The target is Mediator of RNA polymerase II transcription subunit 31 from Ostreococcus.

Target sequence: MPTDAPTPPTDAERFELELEFVQALANPAYAHFLAVEGFLDDDRLIQFIHHLQYFERPEYARYVLYPHALAFRRALTSRRFRRAMANPRFARRCAETQRATWARGPGRGARDVDA

Starting nanobody, numbered sequentially along the chain: QVQLQESGGGLVQAGGSLRLSCAASGGISSTDVMAWFRQAPGKAREFAAGIYLGMGLTDYEDSVKGRFTISRDNAKNTMYLQMNSLKPEDTAVYYCAALGLNADTYDFTESDVDYWGKGTQVTVSS

All structures and binding effects described here are computed predictions, not measurements.

The first variant puts proline in place of Asp104 in the binder's CDR3, and predicted affinity falls. Aspartate lies against target Ile46 and His50, with a backbone hydrogen bond to Arg82, whereas proline only grazes target His50 and Thr77. These losses probably outweigh a new contact between binder Met55 and target Ala71. The starting design remains the template for further mutations.

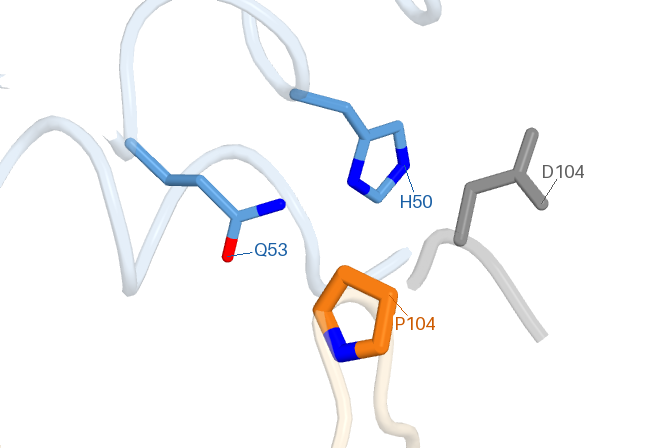
Proline (orange) in place of Asp104 (gray) near target His50 and Gln53 (blue), with the old binder laid onto the new pose. These views use one predicted model apiece and draw its polar contacts as dashes; only those that persist from model to model count as bonds in the text.

Valine in place of Gly54, histidine in place of Leu57, asparagine in place of Thr58 and alanine in place of Asp104 are together predicted to weaken binding greatly. No reliable pose emerges. In the template's CDR2, Leu57 rests on target Phe81, Phe90, Arg93 and Cys94, a largely hydrophobic patch that may suit polar histidine poorly, though any of the mutations could contribute.

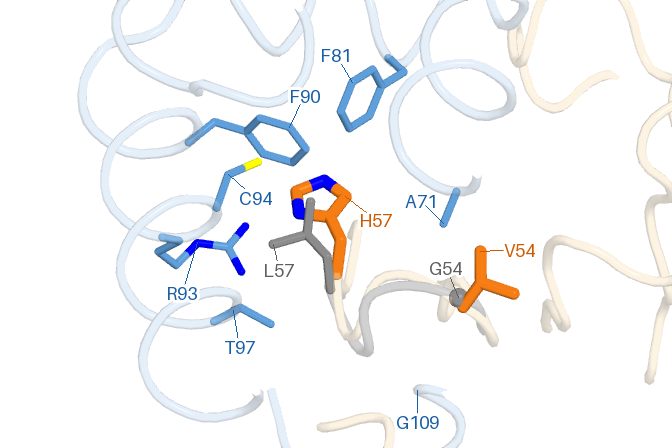
Histidine in place of Leu57 and valine in place of Gly54, overlaid on the template pose near target Ala71, Phe81, Phe90 and Cys94.

With valine in place of Leu101 and glutamate in place of Asp107, both in CDR3, predicted affinity is far lower. The template's Leu101 touches target Arg74, Ala75 and Ser78, and its Asp107 forms salt bridges with target Arg79 and Arg83. Valine may be too short to keep leucine's contacts, but the variant's pose is too uncertain to tell.

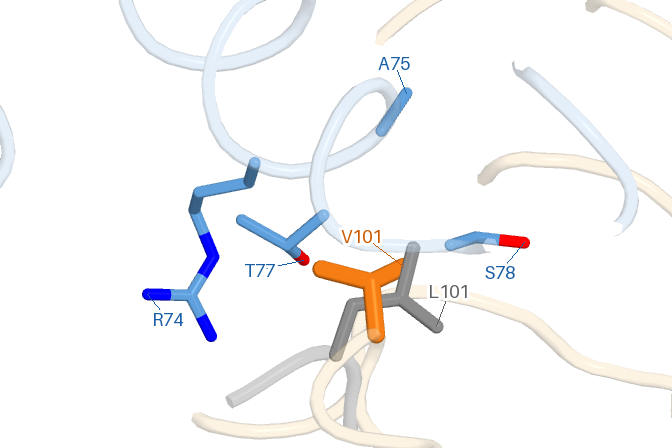
Valine in place of Leu101, overlaid on the template pose beside target Arg74, Ala75, Thr77 and Ser78.

With isoleucine in place of Leu57 and leucine in place of Asp104, predicted affinity rises. Binder Leu104 loses the backbone hydrogen bond to target Arg82 but lies along a target helix at Ile46, Gln47 and His50, where a nonpolar side chain may be easier to bury than a charge. Binder Ile57 keeps target Phe90 and Cys94, exchanging Phe81 and Arg93 for Thr97, while binder Met55 gains target Ala71. The mutations' effects cannot be separated, and both enter the template.

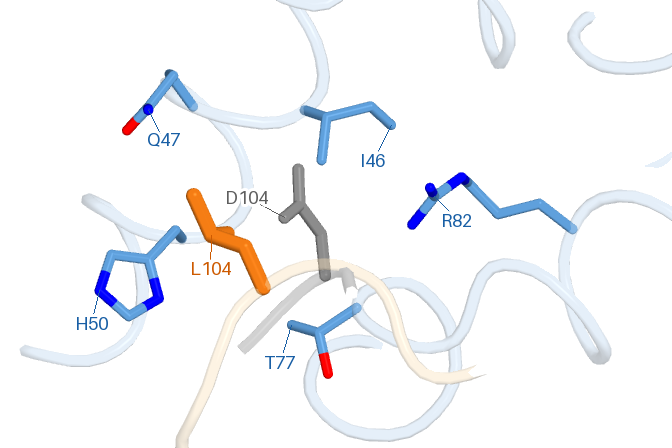
Leucine in place of Asp104, with target Ile46, Gln47, His50, Thr77 and Arg82.

Serine in place of Tyr52, in CDR2, is predicted to diminish binding sharply. The tyrosine ring sits against target Ala75 and Phe81, and without it the nanobody cannot be placed with confidence. Serine retains a hydroxyl but has neither the reach nor the aromatic surface, which suggests that the ring is an anchor.

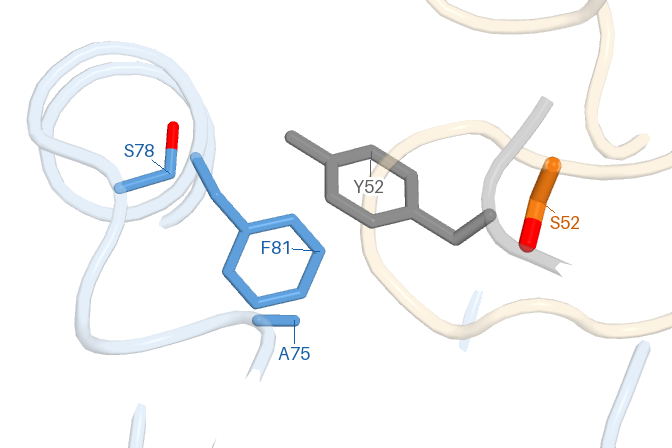
Serine in place of Tyr52, with target Ala75, Ser78 and Phe81.

Alanine in place of Thr58, arginine in place of Ala103, glutamate in place of Asp107 and leucine in place of Phe108 are together predicted to strengthen binding. Binder Ala58 gives up hydrogen bonding to target Arg93, and binder Arg103 only brushes the surface. Binder Glu107 keeps the salt bridge to target Arg79 but not Arg83, while binder Leu108 takes over phenylalanine's contact with target Arg80.

Elsewhere, binder Tyr52 and Thr105 gain hydrogen bonds to target Ser78 and the Thr77 backbone, respectively. These may offset the losses, which also include binder Leu101's backbone bond to target Thr77, but no single mutation can be credited. All four join the template.

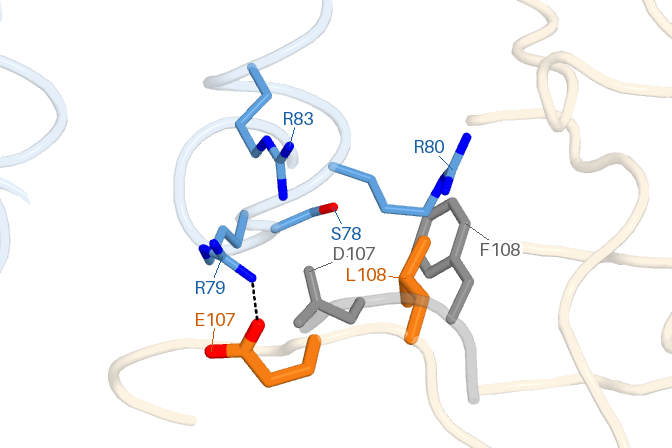
Glutamate in place of Asp107 and leucine in place of Phe108, with target Ser78, Arg79, Arg80 and Arg83.

The next variant has glutamate in place of Gly54, asparagine in place of Leu101, serine in place of Glu107 and arginine in place of Leu108. Predicted affinity falls steeply, and no dependable complex results. Serine cannot keep the salt bridge to target Arg79, and the new arginine would face another positive charge in target Arg80. Either is a plausible cause, as is losing leucine's contact with target Arg74.

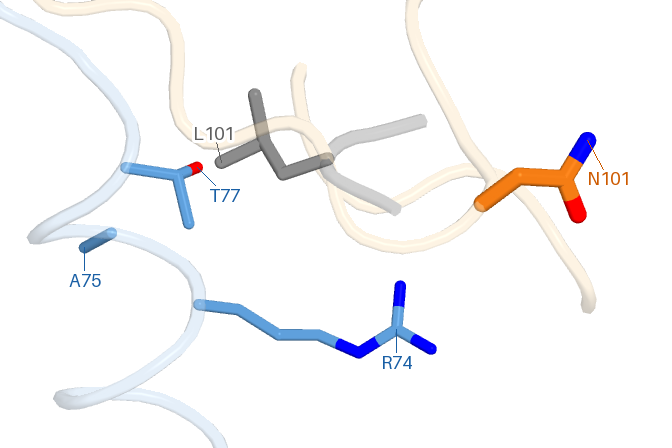
Asparagine in place of Leu101, overlaid on the template pose near target Arg74, Ala75 and Thr77.

With asparagine in place of Asp32, asparagine in place of Gly56, proline in place of Ala58 and phenylalanine in place of Tyr106, predicted affinity is much lower. Neutralizing Asp32 in CDR1 removes the charge that pairs with target Arg74, and replacing glycine or adding proline may distort CDR2. Binder Tyr106 bonds to target Thr77 and Arg79 backbone to backbone, which phenylalanine could in principle preserve. With the pose unresolved, the cause stays open.

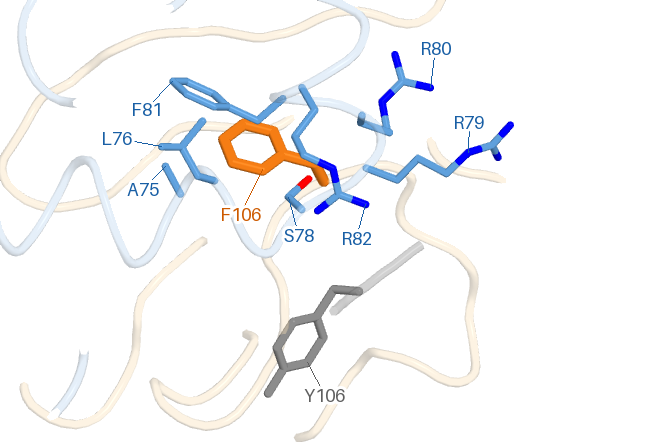
Phenylalanine in place of Tyr106, overlaid on the template pose near target Ser78, Arg79, Arg80 and Phe81.

Isoleucine in place of Leu99, in CDR3, is predicted to weaken binding. Neither residue makes lasting contact with the target, and binder Asp59 even gains packing against target Arg80. The contacts do not explain this result.

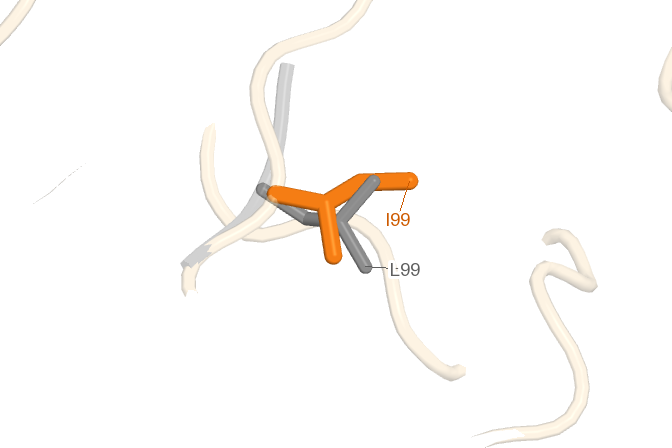
Isoleucine in place of Leu99, with no target residue near enough to draw.

Histidine in place of Tyr52 and phenylalanine in place of Leu104 are predicted to diminish binding greatly, leaving no trustworthy pose. Histidine may fail to reproduce tyrosine's packing on target Ala75 and Phe81 and its hydrogen bond to Ser78, consistent with the serine variant. Phenylalanine may also be too bulky for leucine's place beside target Ile46, Gln47 and His50.

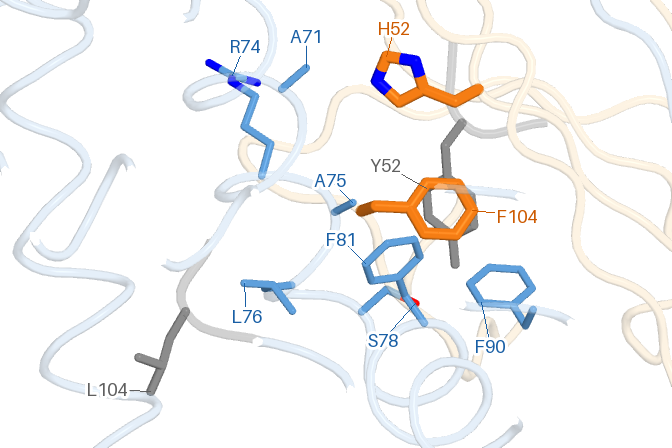
Phenylalanine in place of Leu104 and histidine in place of Tyr52, overlaid on the template pose with target Ala75, Ser78 and Phe81.

With tryptophan in place of Asp59 and phenylalanine in place of Leu101, predicted affinity falls sharply. The first mutation removes a salt bridge to target Arg80, and the second puts a large ring where leucine meets target Arg74. Lost charge pairing and crowding are both possible, but no settled pose is available to distinguish them.

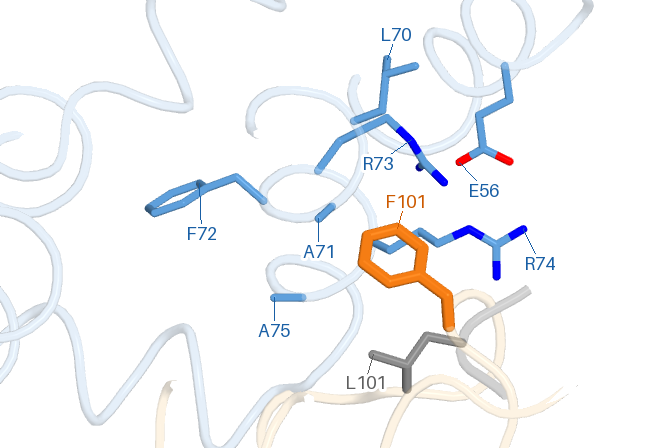
Phenylalanine in place of Leu101, overlaid on the template pose near target Glu56, Ala71, Arg74 and Ala75.

For serine in place of Asp59 with tryptophan in place of Leu108, predicted affinity is far lower and the binding geometry uncertain. Both template residues engage target Arg80, aspartate by charge and leucine by packing. This second loss involving binder Asp59 suggests that its charge matters, although neither variant isolates it.

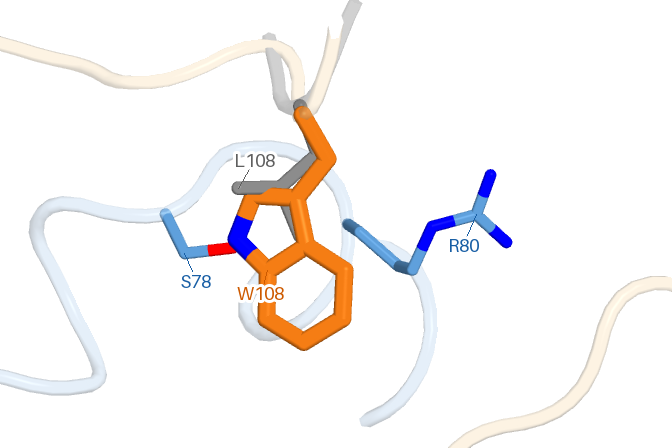
Tryptophan in place of Leu108, with target Ser78 and Arg80.

Aspartate in place of Ile51, tryptophan in place of Ile57, isoleucine in place of Leu104 and alanine in place of Leu108 are predicted to weaken binding severely. No convincing pose is found. In the template, Ile51 touches target Val113, and Ile57 meets target Phe90, Arg93 and Cys94. Adding charge at the first site or bulk at the second could disrupt packing, as could reshaping the two CDR3 side chains.

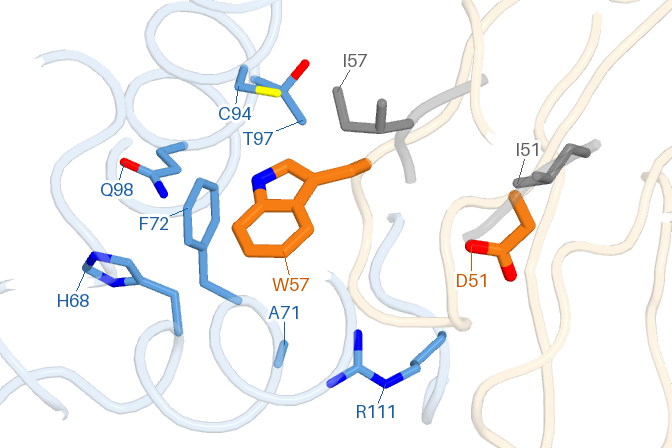
Tryptophan in place of Ile57 and aspartate in place of Ile51, with target His68, Phe72, Cys94 and Thr97.

Leucine in place of Met55, in CDR2, is predicted to boost binding. It keeps methionine's contacts with target Ala71, Phe72 and Phe81 and loses Ala75, so added contacts are not the explanation. The less flexible leucine may simply settle onto this hydrophobic patch at lower cost. This variant becomes the template.

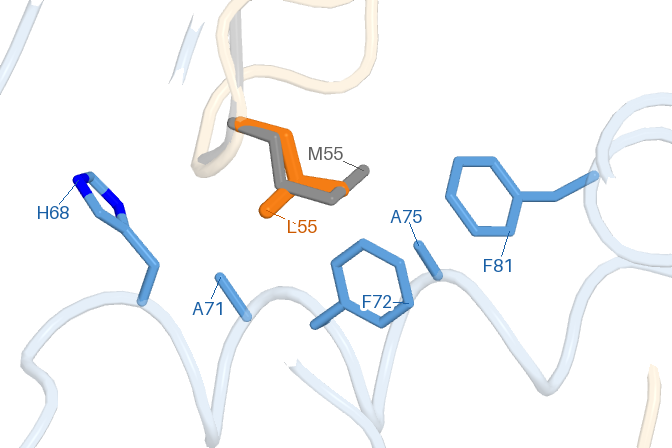
Leucine in place of Met55, with target His68, Ala71, Phe72, Ala75 and Phe81.

With tryptophan in place of Leu55 and asparagine in place of Thr105, predicted affinity is much lower. Tryptophan keeps target Phe72 but leaves Ala71 and Phe81 for Ala26, His68, Cys94, Thr97 and Gln98. Binder Asn105 still hydrogen-bonds to target Thr77 and Arg82 and adds contact with Arg79. Fit against target Ala71 and Phe81 may matter more than breadth of contact, though either mutation could be responsible.

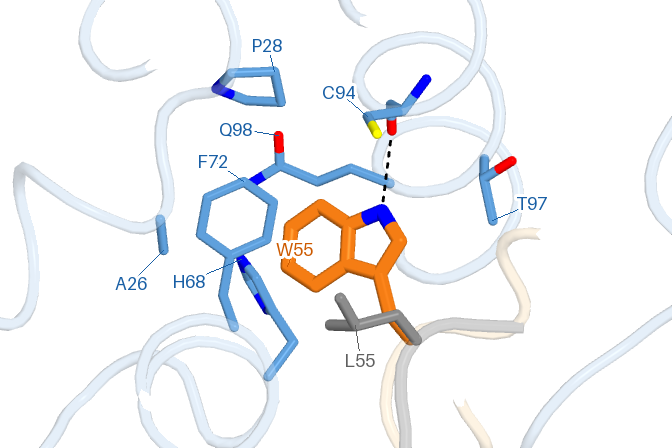
Tryptophan in place of Leu55, with target Ala26, His68, Phe72, Cys94, Thr97 and Gln98.

Leucine in place of Tyr52, valine in place of Ala58, isoleucine in place of Leu101 and lysine in place of Arg103 are predicted to diminish binding greatly. The complex cannot be modelled reliably. Binder Ala58 and Arg103 hardly reach the target, so likelier causes are the loss of tyrosine's ring and its hydrogen bond to target Ser78, or altered packing against target Arg74.

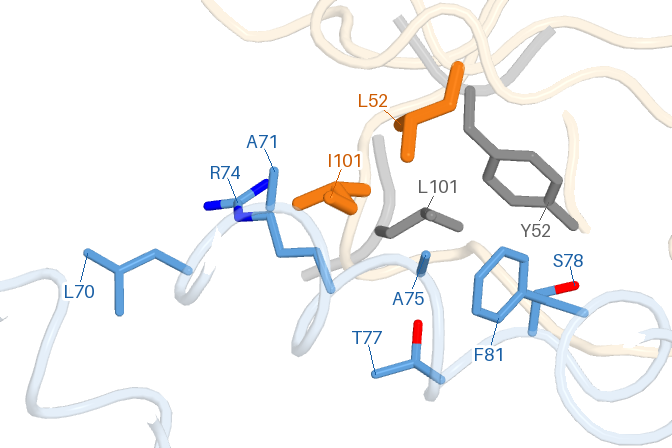
Isoleucine in place of Leu101 and leucine in place of Tyr52, overlaid on the template pose near target Arg74, Ala75, Ser78 and Phe81.

The best design overall is the template that has acquired Leu55, Ile57, Ala58, Arg103, Leu104, Glu107 and Leu108. Its predicted affinity is far higher than the starting design's, and its interface is modelled with confidence.

Final sequence: QVQLQESGGGLVQAGGSLRLSCAASGGISSTDVMAWFRQAPGKAREFAAGIYLGLGIADYEDSVKGRFTISRDNAKNTMYLQMNSLKPEDTAVYYCAALGLNRLTYELTESDVDYWGKGTQVTVSS

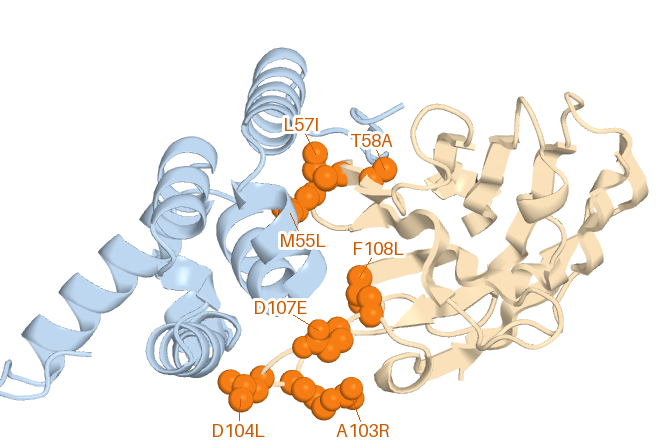
The final complex, with the target pale blue, the binder pale orange and side chains that differ from the start as orange spheres.

Against this target, the predictions favor medium-sized hydrophobic side chains around a tyrosine anchor, with acidic residues facing the target's arginines. Binder Tyr52 covers target Ala75 and Phe81 and hydrogen-bonds to Ser78. Leucine at binder position 55 suits target Ala71, Phe72 and Phe81. With support only from combined mutations, isoleucine at binder position 57 suits target Phe90 and Cys94, and leucines at binder positions 101, 104 and 108 suit target Arg74, the Ile46 to His50 stretch and Arg80, respectively.

The favored design also pairs binder Asp32 with target Arg74, binder Asp59 and Glu61 with target Arg80, and binder Glu107 with target Arg79. Binder Thr105 and Tyr106 add hydrogen bonds to the target backbone. The predictions argue against replacing binder Tyr52 and, less conclusively, against removing the acidic partners or putting large aromatic or polar groups at the aliphatic positions. Even a conservative mutation away from the contacts, such as isoleucine in place of Leu99, can lower predicted affinity.